# Shaping a helical minibinder against oligoribonuclease

Target, oligoribonuclease: MSFDKQNLIWIDLEMTGLDPEKERIIEIATIVTDKNLNILAEGPVLAVHQSDELLNKMNDWCQKTHSENGLIERIKASKLTERAAELQTLDFLKKWVPKGASPICGNSIAQDKRFLVKYMPDLADYFHYRHLDVSTLKELAARWKPEILEGFKKENTHLALDDIRESIKELAYYREHFMKLD

Starting minibinder, 92 residues: HLDPALREFAAFAERGEVRDEHDADTLLYVMYEIEKRGLLPELRRMIAESSPEGAEGLAEQLERARARGAALGAPELVARIDSVLRDYRARQ

Predicted structure:
Amino acid sequence: MSFDKQNLIWIDLEMTGLDPEKERIIEIATIVTDKNLNILAEGPVLAVHQSDELLNKMNDWCQKTHSENGLIERIKASKLTERAAELQTLDFLKKWVPKGASPICGNSIAQDKRFLVKYMPDLADYFHYRHLDVSTLKELAARWKPEILEGFKKENTHLALDDIRESIKELAYYREHFMKLD
Amino acid sequence: HLDPALREFAAFAERGEVRDEHDADTLLYVMYEIEKRGLLPELRRMIAESSPEGAEGLAEQLERARARGAALGAPELVARIDSVLRDYRARQ
């Protein structure tokens, strides 16, 4: 087992919308990597049950996207509350990473963090306060070395684990082509 | 071959006005998805390339959406539109 304070927790949430005061979490997935971005373990992929009323109020993009990728059916079938999904995620993470050691890792991760603080606060507290947001490196690459951008082909996925795997691959791509590690 | 989020953005901008808070929320979420999928550079290229003579381009459609977002009290939408228009505006 590779429990280590340098391990990284990668997370992706799906939500009914962007305003955490009105919207809820509908899916959560996590992956743990080591410091070199090797995947050590993939966490549970958890659909969170939400009412039909909440689902029917989603914006047009969410209604279309979550219907087409099968997530709506998984939400309706799920018996998990946000708290139950939080606890299962924490049970997974504590096998790999000490509390407070890993920044929250992913793409546009500040948005996910807003939902965690409100609806999964014990999970939010499990992360170090810093973010590792891969989109920051993409912004820099676009400005300083735009020729590498076409070398990473992001697959069109709406499945949480695949999206996390793509974020990890994207960071590894920037490590190889955009960063100097001498 | 165009990412679905970019395709939906283009279709929304062309077909729809931001008439109410629901429209603003839809556009905001689509722009968030574009950012999350790492497609902001492609969106900026689409904006720069979409100004044919005599026709309203994406930049002009976004400026109209921004004005409506401001009127509706949707500051996150306004901020995201401002962000993607920054380079386009600098060239004007």

The binder's second helix lay across the middle of the site. Its Tyr29 and Tyr32 met the surface around target Leu18, and its Lys36 formed a salt bridge with target Asp12. Helices 1 and 2 both touched target Trp61, while helix 3 faced a charged target helix bearing Lys138, Glu139 and Arg143.

All structures here were predicted, and every judgment of binding was computed from them rather than measured. Each variant was compared with the parent sequence, meaning the best design up to that point.

## The flanks of the central helix

The first variant carried L39F, in binder helix 3, where Leu39 had no consistent contact with the target. Predicted affinity increased, and the change was kept. Phe39 only grazed target Lys138, but binder Tyr32 gained contact with target Met15. The larger ring may have acted indirectly, by adjusting how the binder's helices sat together.

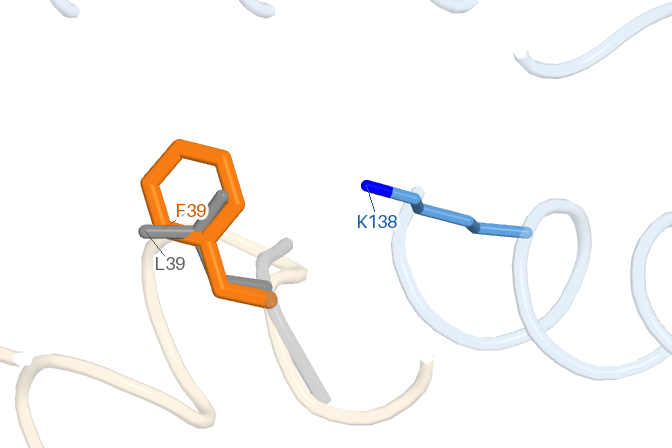
L39F beside target Lys138, with the old side chain in gray, the new one in orange and target residues in blue. Only one of the repeated predictions is pictured each time, with dashes for its possible hydrogen bonds; the text goes by what most predictions agree on, which may be fewer bonds.

H22N altered a helix 2 histidine that rested against target Asn59 and hydrogen-bonded to Asp60. The change was predicted to be harmful, so His22 stayed. Asn22 preserved the hydrogen bond, but neither it nor binder Tyr29 lay against Asn59. This suggested that the histidine ring supplied useful shape as well as polarity.

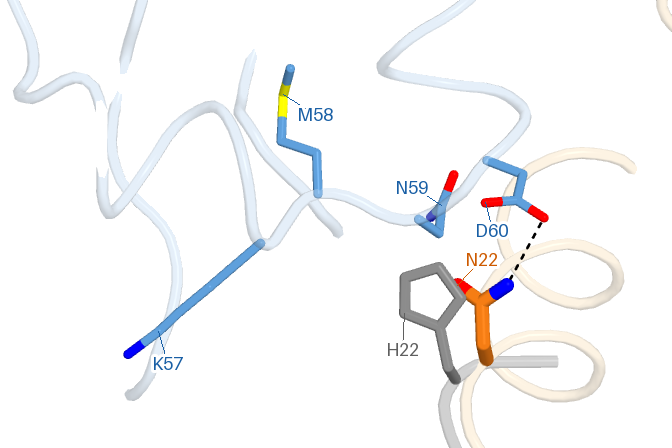
H22N with target Lys57, Met58, Asn59 and Asp60.

In helix 4, L72I replaced a leucine that touched target Asp19. Predicted binding was improved, and Ile72 entered the parent sequence. It reached both Leu18 and Asp19 of the target, and its backbone hydrogen-bonded to target Arg114. Moving the branch point closer to the backbone probably gave a hydrophobic group of the same size a better fit against this loop.

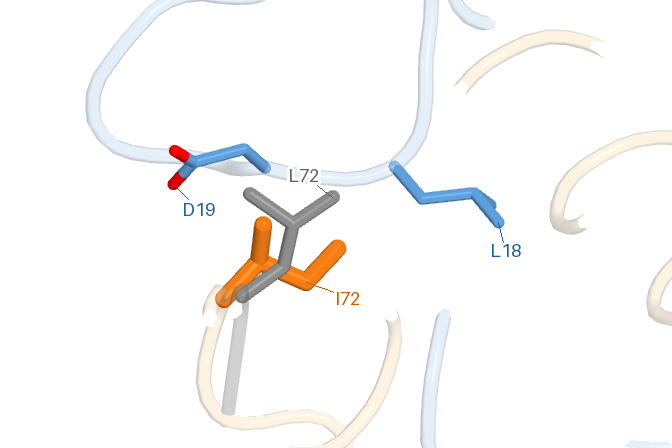
L72I with target Leu18 and Asp19.

L40H placed a polar ring in helix 3, where Leu40 brushed target Glu139. By the model, this variant was less likely to bind, and it was set aside. His40 leaned on target Lys138, while binder Pro41 lost that contact. Binder Thr26 and Lys36 also lost packing, and Glu35 came near the similarly charged target Glu139. The new contact apparently cost more in the surrounding interface than it returned.

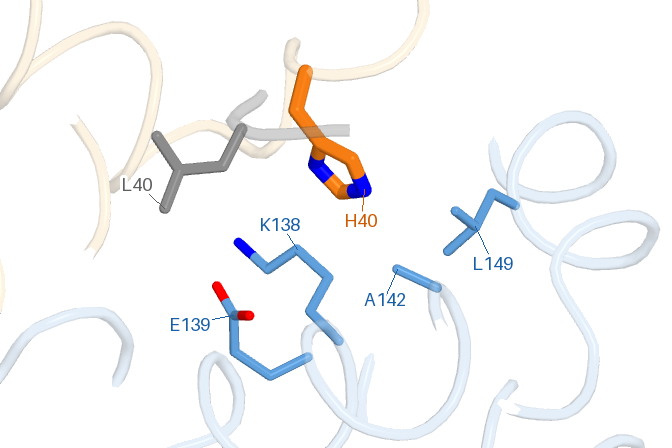
L40H with target Lys138, Glu139, Ala142 and Leu149.

## Helix 4 and the adjoining loop

I72G removed the side chain that covered target Leu18 and Asp19. This was expected to reduce affinity, and isoleucine was retained. Gly72 made only a glancing contact with Asp19, and the backbone hydrogen bond to target Arg114 vanished. The order of isoleucine, then leucine, then glycine suggested that both bulk and shape mattered here.

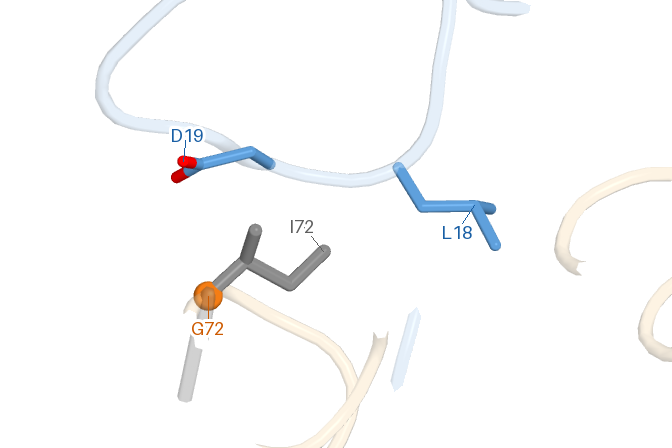
I72G with target Leu18 and Asp19.

A74N enlarged a loop alanine that lightly touched target Gln111 and Arg114. Predicted affinity decreased, and the change was dropped. Asn74 found no lasting partner, and binder Thr26, Leu28 and Glu35 lost contacts with target Trp61, Leu18 and Ser108, respectively. A small residue in this loop may have helped helix 2 to seat.

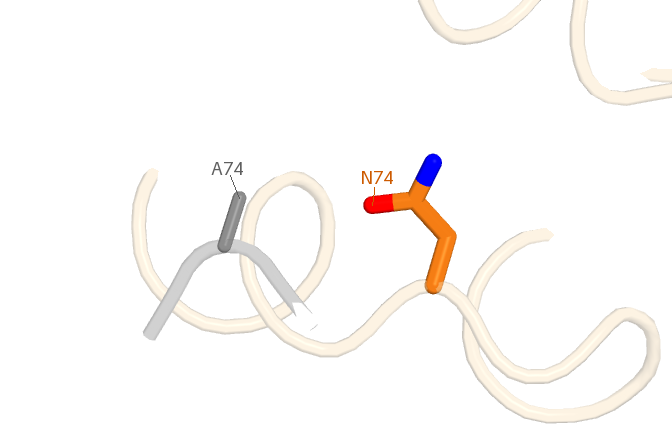
A74N, with the old binder laid onto the new pose and no target residue near enough to draw.

## Charged positions in helices 2 and 3

Binder Glu33 lay against target Trp61 and close to the negative charge of Glu14. E33F exchanged it for an aromatic residue. Predicted binding was sharply reduced, so Glu33 remained. Phe33 still touched Trp61, and salt bridges appeared elsewhere, but binder His22 and Thr26 lost their hydrogen bonds to target Asp60. The ring may have shifted helix 2, outweighing any relief of charge repulsion.

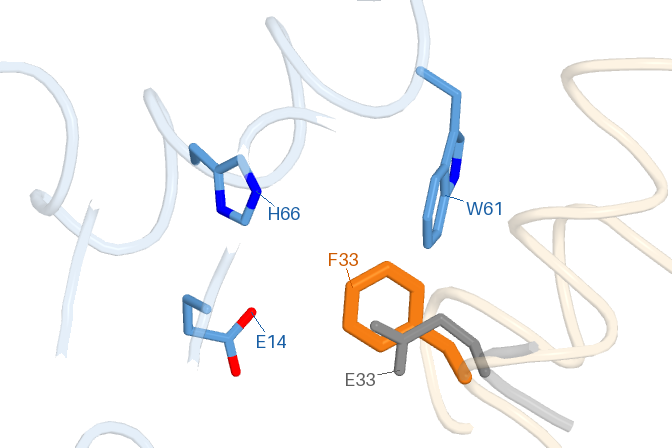
E33F with target Glu14, Trp61 and His66.

R44M neutralized a helix 3 arginine that paired with target Glu139 while lying near the positive Arg143. The change was predicted to be very harmful and was discarded. Met44 had no persistent target contact, and binder Thr26 and Glu35 lost interactions too. The salt bridge had probably anchored this side of the binder despite the like charge nearby.

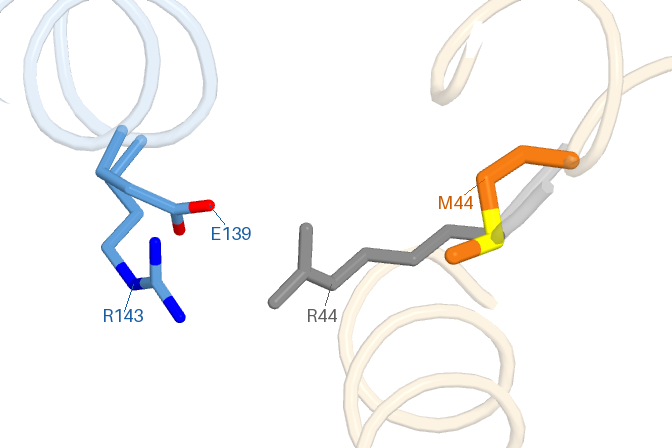
R44M with target Glu139 and Arg143.

## Around target Trp61

In helix 1, E8I replaced a glutamate that lay against target Trp61. Predicted affinity fell steeply, and the parent sequence stood. Ile8 still met the tryptophan, although binder Thr26 no longer did. That small difference in contacts did not explain so large an effect.

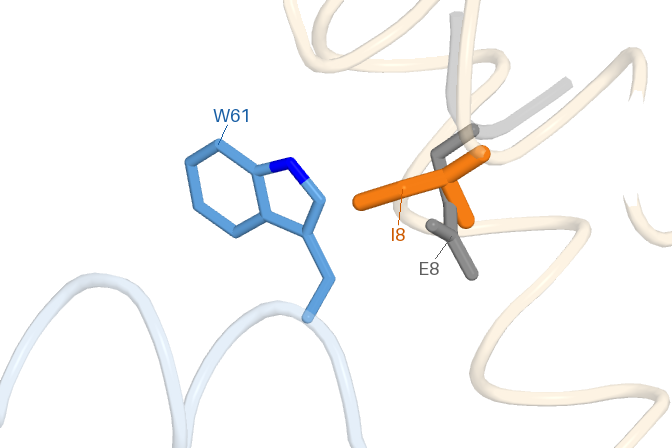
E8I with target Trp61.

E8M put a flexible, unbranched side chain in place of the same glutamate beside Trp61. This change was expected to reduce affinity, though less severely, and was not kept. Met8 touched target Trp61 and Lys64, and binder Pro4 gained contact with Trp61 as Thr26 lost it. Both results fitted a role for glutamate's charge or polarity, with isoleucine perhaps paying extra because β-branched residues suit helices less well.

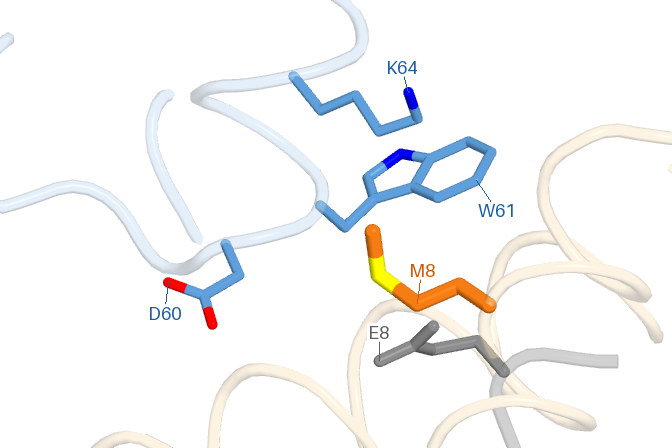
E8M with target Asp60, Trp61 and Lys64.

Y29L shortened the helix 2 residue that nestled among target Gly17, Leu18, Asn59, Trp61 and Cys62. The model made binding less likely, so Tyr29 was preserved. Leu29 no longer reached Gly17, and binder His22 lost its hold on Asn59 and Asp60, although hydrogen bonds formed elsewhere. The broad aromatic ring seemed to fill this space better.

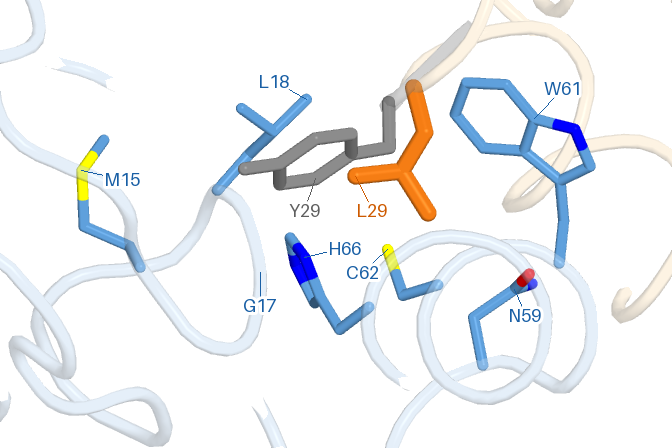
Y29L with target Met15, Gly17, Leu18, Asn59, Trp61, Cys62 and His66.

## Helix ends and the Lys138 edge

P75D changed a proline at the start of helix 5 that had no regular contact with the target. It was expected to enhance affinity and was carried forward. Asp75 had no target partner either, but binder Glu21 gained a salt bridge to target Lys22. Aspartate often stabilizes the amino end of a helix, which offered a possible explanation where direct contacts gave none.

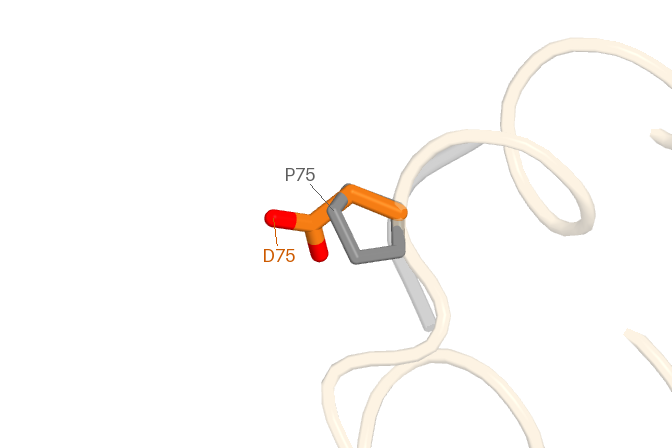
P75D, with no target residue near enough to draw.

A5P introduced proline early in helix 1, where alanine touched target Trp61. Predicted binding was essentially unchanged, and the parent sequence kept Ala5. Pro5 maintained the contact, while polar interactions elsewhere were both gained and lost. Proline was probably tolerated because a helix's first turn does not need its backbone amides as hydrogen-bond donors.

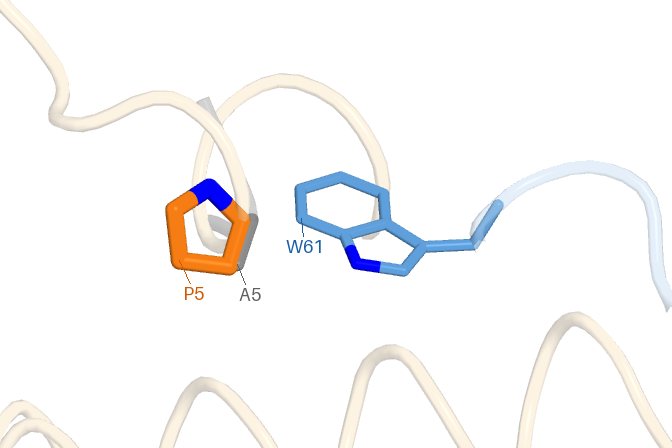
A5P with target Trp61.

G38E added a side chain to the loop after helix 2, where the glycine backbone hydrogen-bonded to target Lys138. Predicted affinity decreased, and glycine stayed. Glu38 retained that bond and added others to target Asn107 and Ser135, but sat against the negative Glu170. Binder Lys36, Pro41 and Glu42 each lost an interaction. Repulsion and crowding may have outweighed the added contacts.

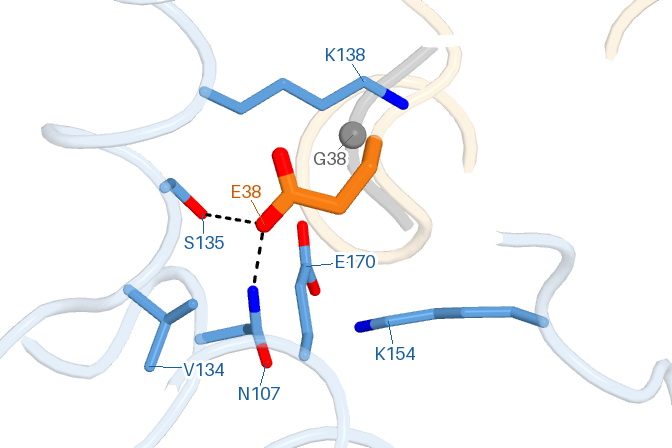
G38E with target Asn107, Val134, Ser135, Lys138, Lys154 and Glu170.

In helix 3, E42T replaced a glutamate that formed a salt bridge with target Lys138. The change was predicted to be harmless, but offered no clear gain and was not adopted. Thr42 did not engage the target, and binder Pro41 lost contact with Lys138, while Ser83 gained a hydrogen bond to target Arg143. Perhaps the bridge contributed little, or the new bond compensated.

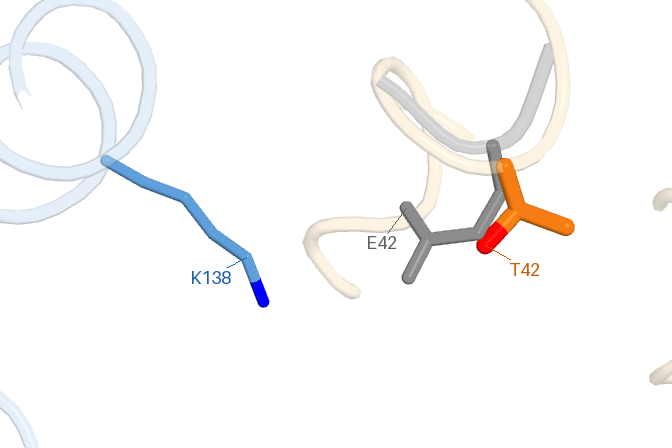
E42T with target Lys138.

## The interface as a whole

The best design combined L39F/L72I/P75D. Its predicted binding was far better than that of the starting design, and its interface was modelled with confidence.

Final sequence: HLDPALREFAAFAERGEVRDEHDADTLLYVMYEIEKRGFLPELRRMIAESSPEGAEGLAEQLERARARGAAIGADELVARIDSVLRDYRARQ

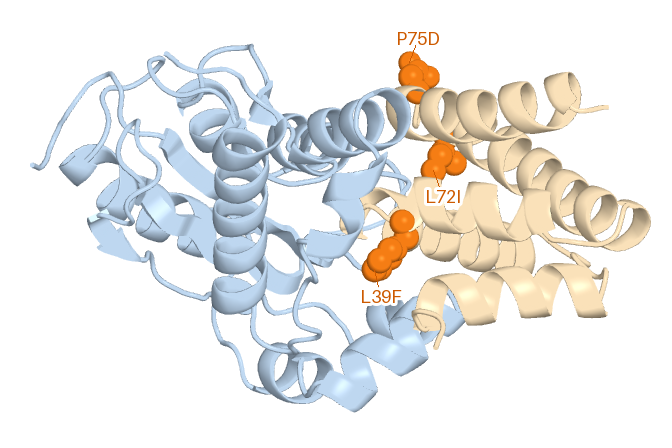
The final complex, with the target in pale blue, the binder in pale orange and the side chains changed by L39F/L72I/P75D as orange spheres.

Against this target, the predictions favored a central binder helix with aromatic Tyr29 between target Leu18 and Trp61, and His22 providing both packing and a hydrogen bond at target Asn59 and Asp60. On the flanks, they favored hydrophobic, β-branched Ile72 against the target's Leu18 loop and positive Arg44 opposite target Glu139. Binder Phe39 and Asp75 appeared to help indirectly, whereas positions 5 and 42 tolerated the substitutions tried.

The predictions argued against hydrophobic replacements for binder Glu8 and Glu33, even beside a tryptophan, and against histidine in place of Leu40. They also preferred small residues at loop positions 38 and 74. Adding contacts or removing an apparent charge clash tended not to improve predicted affinity when the existing contacts of helix 2 were lost in exchange.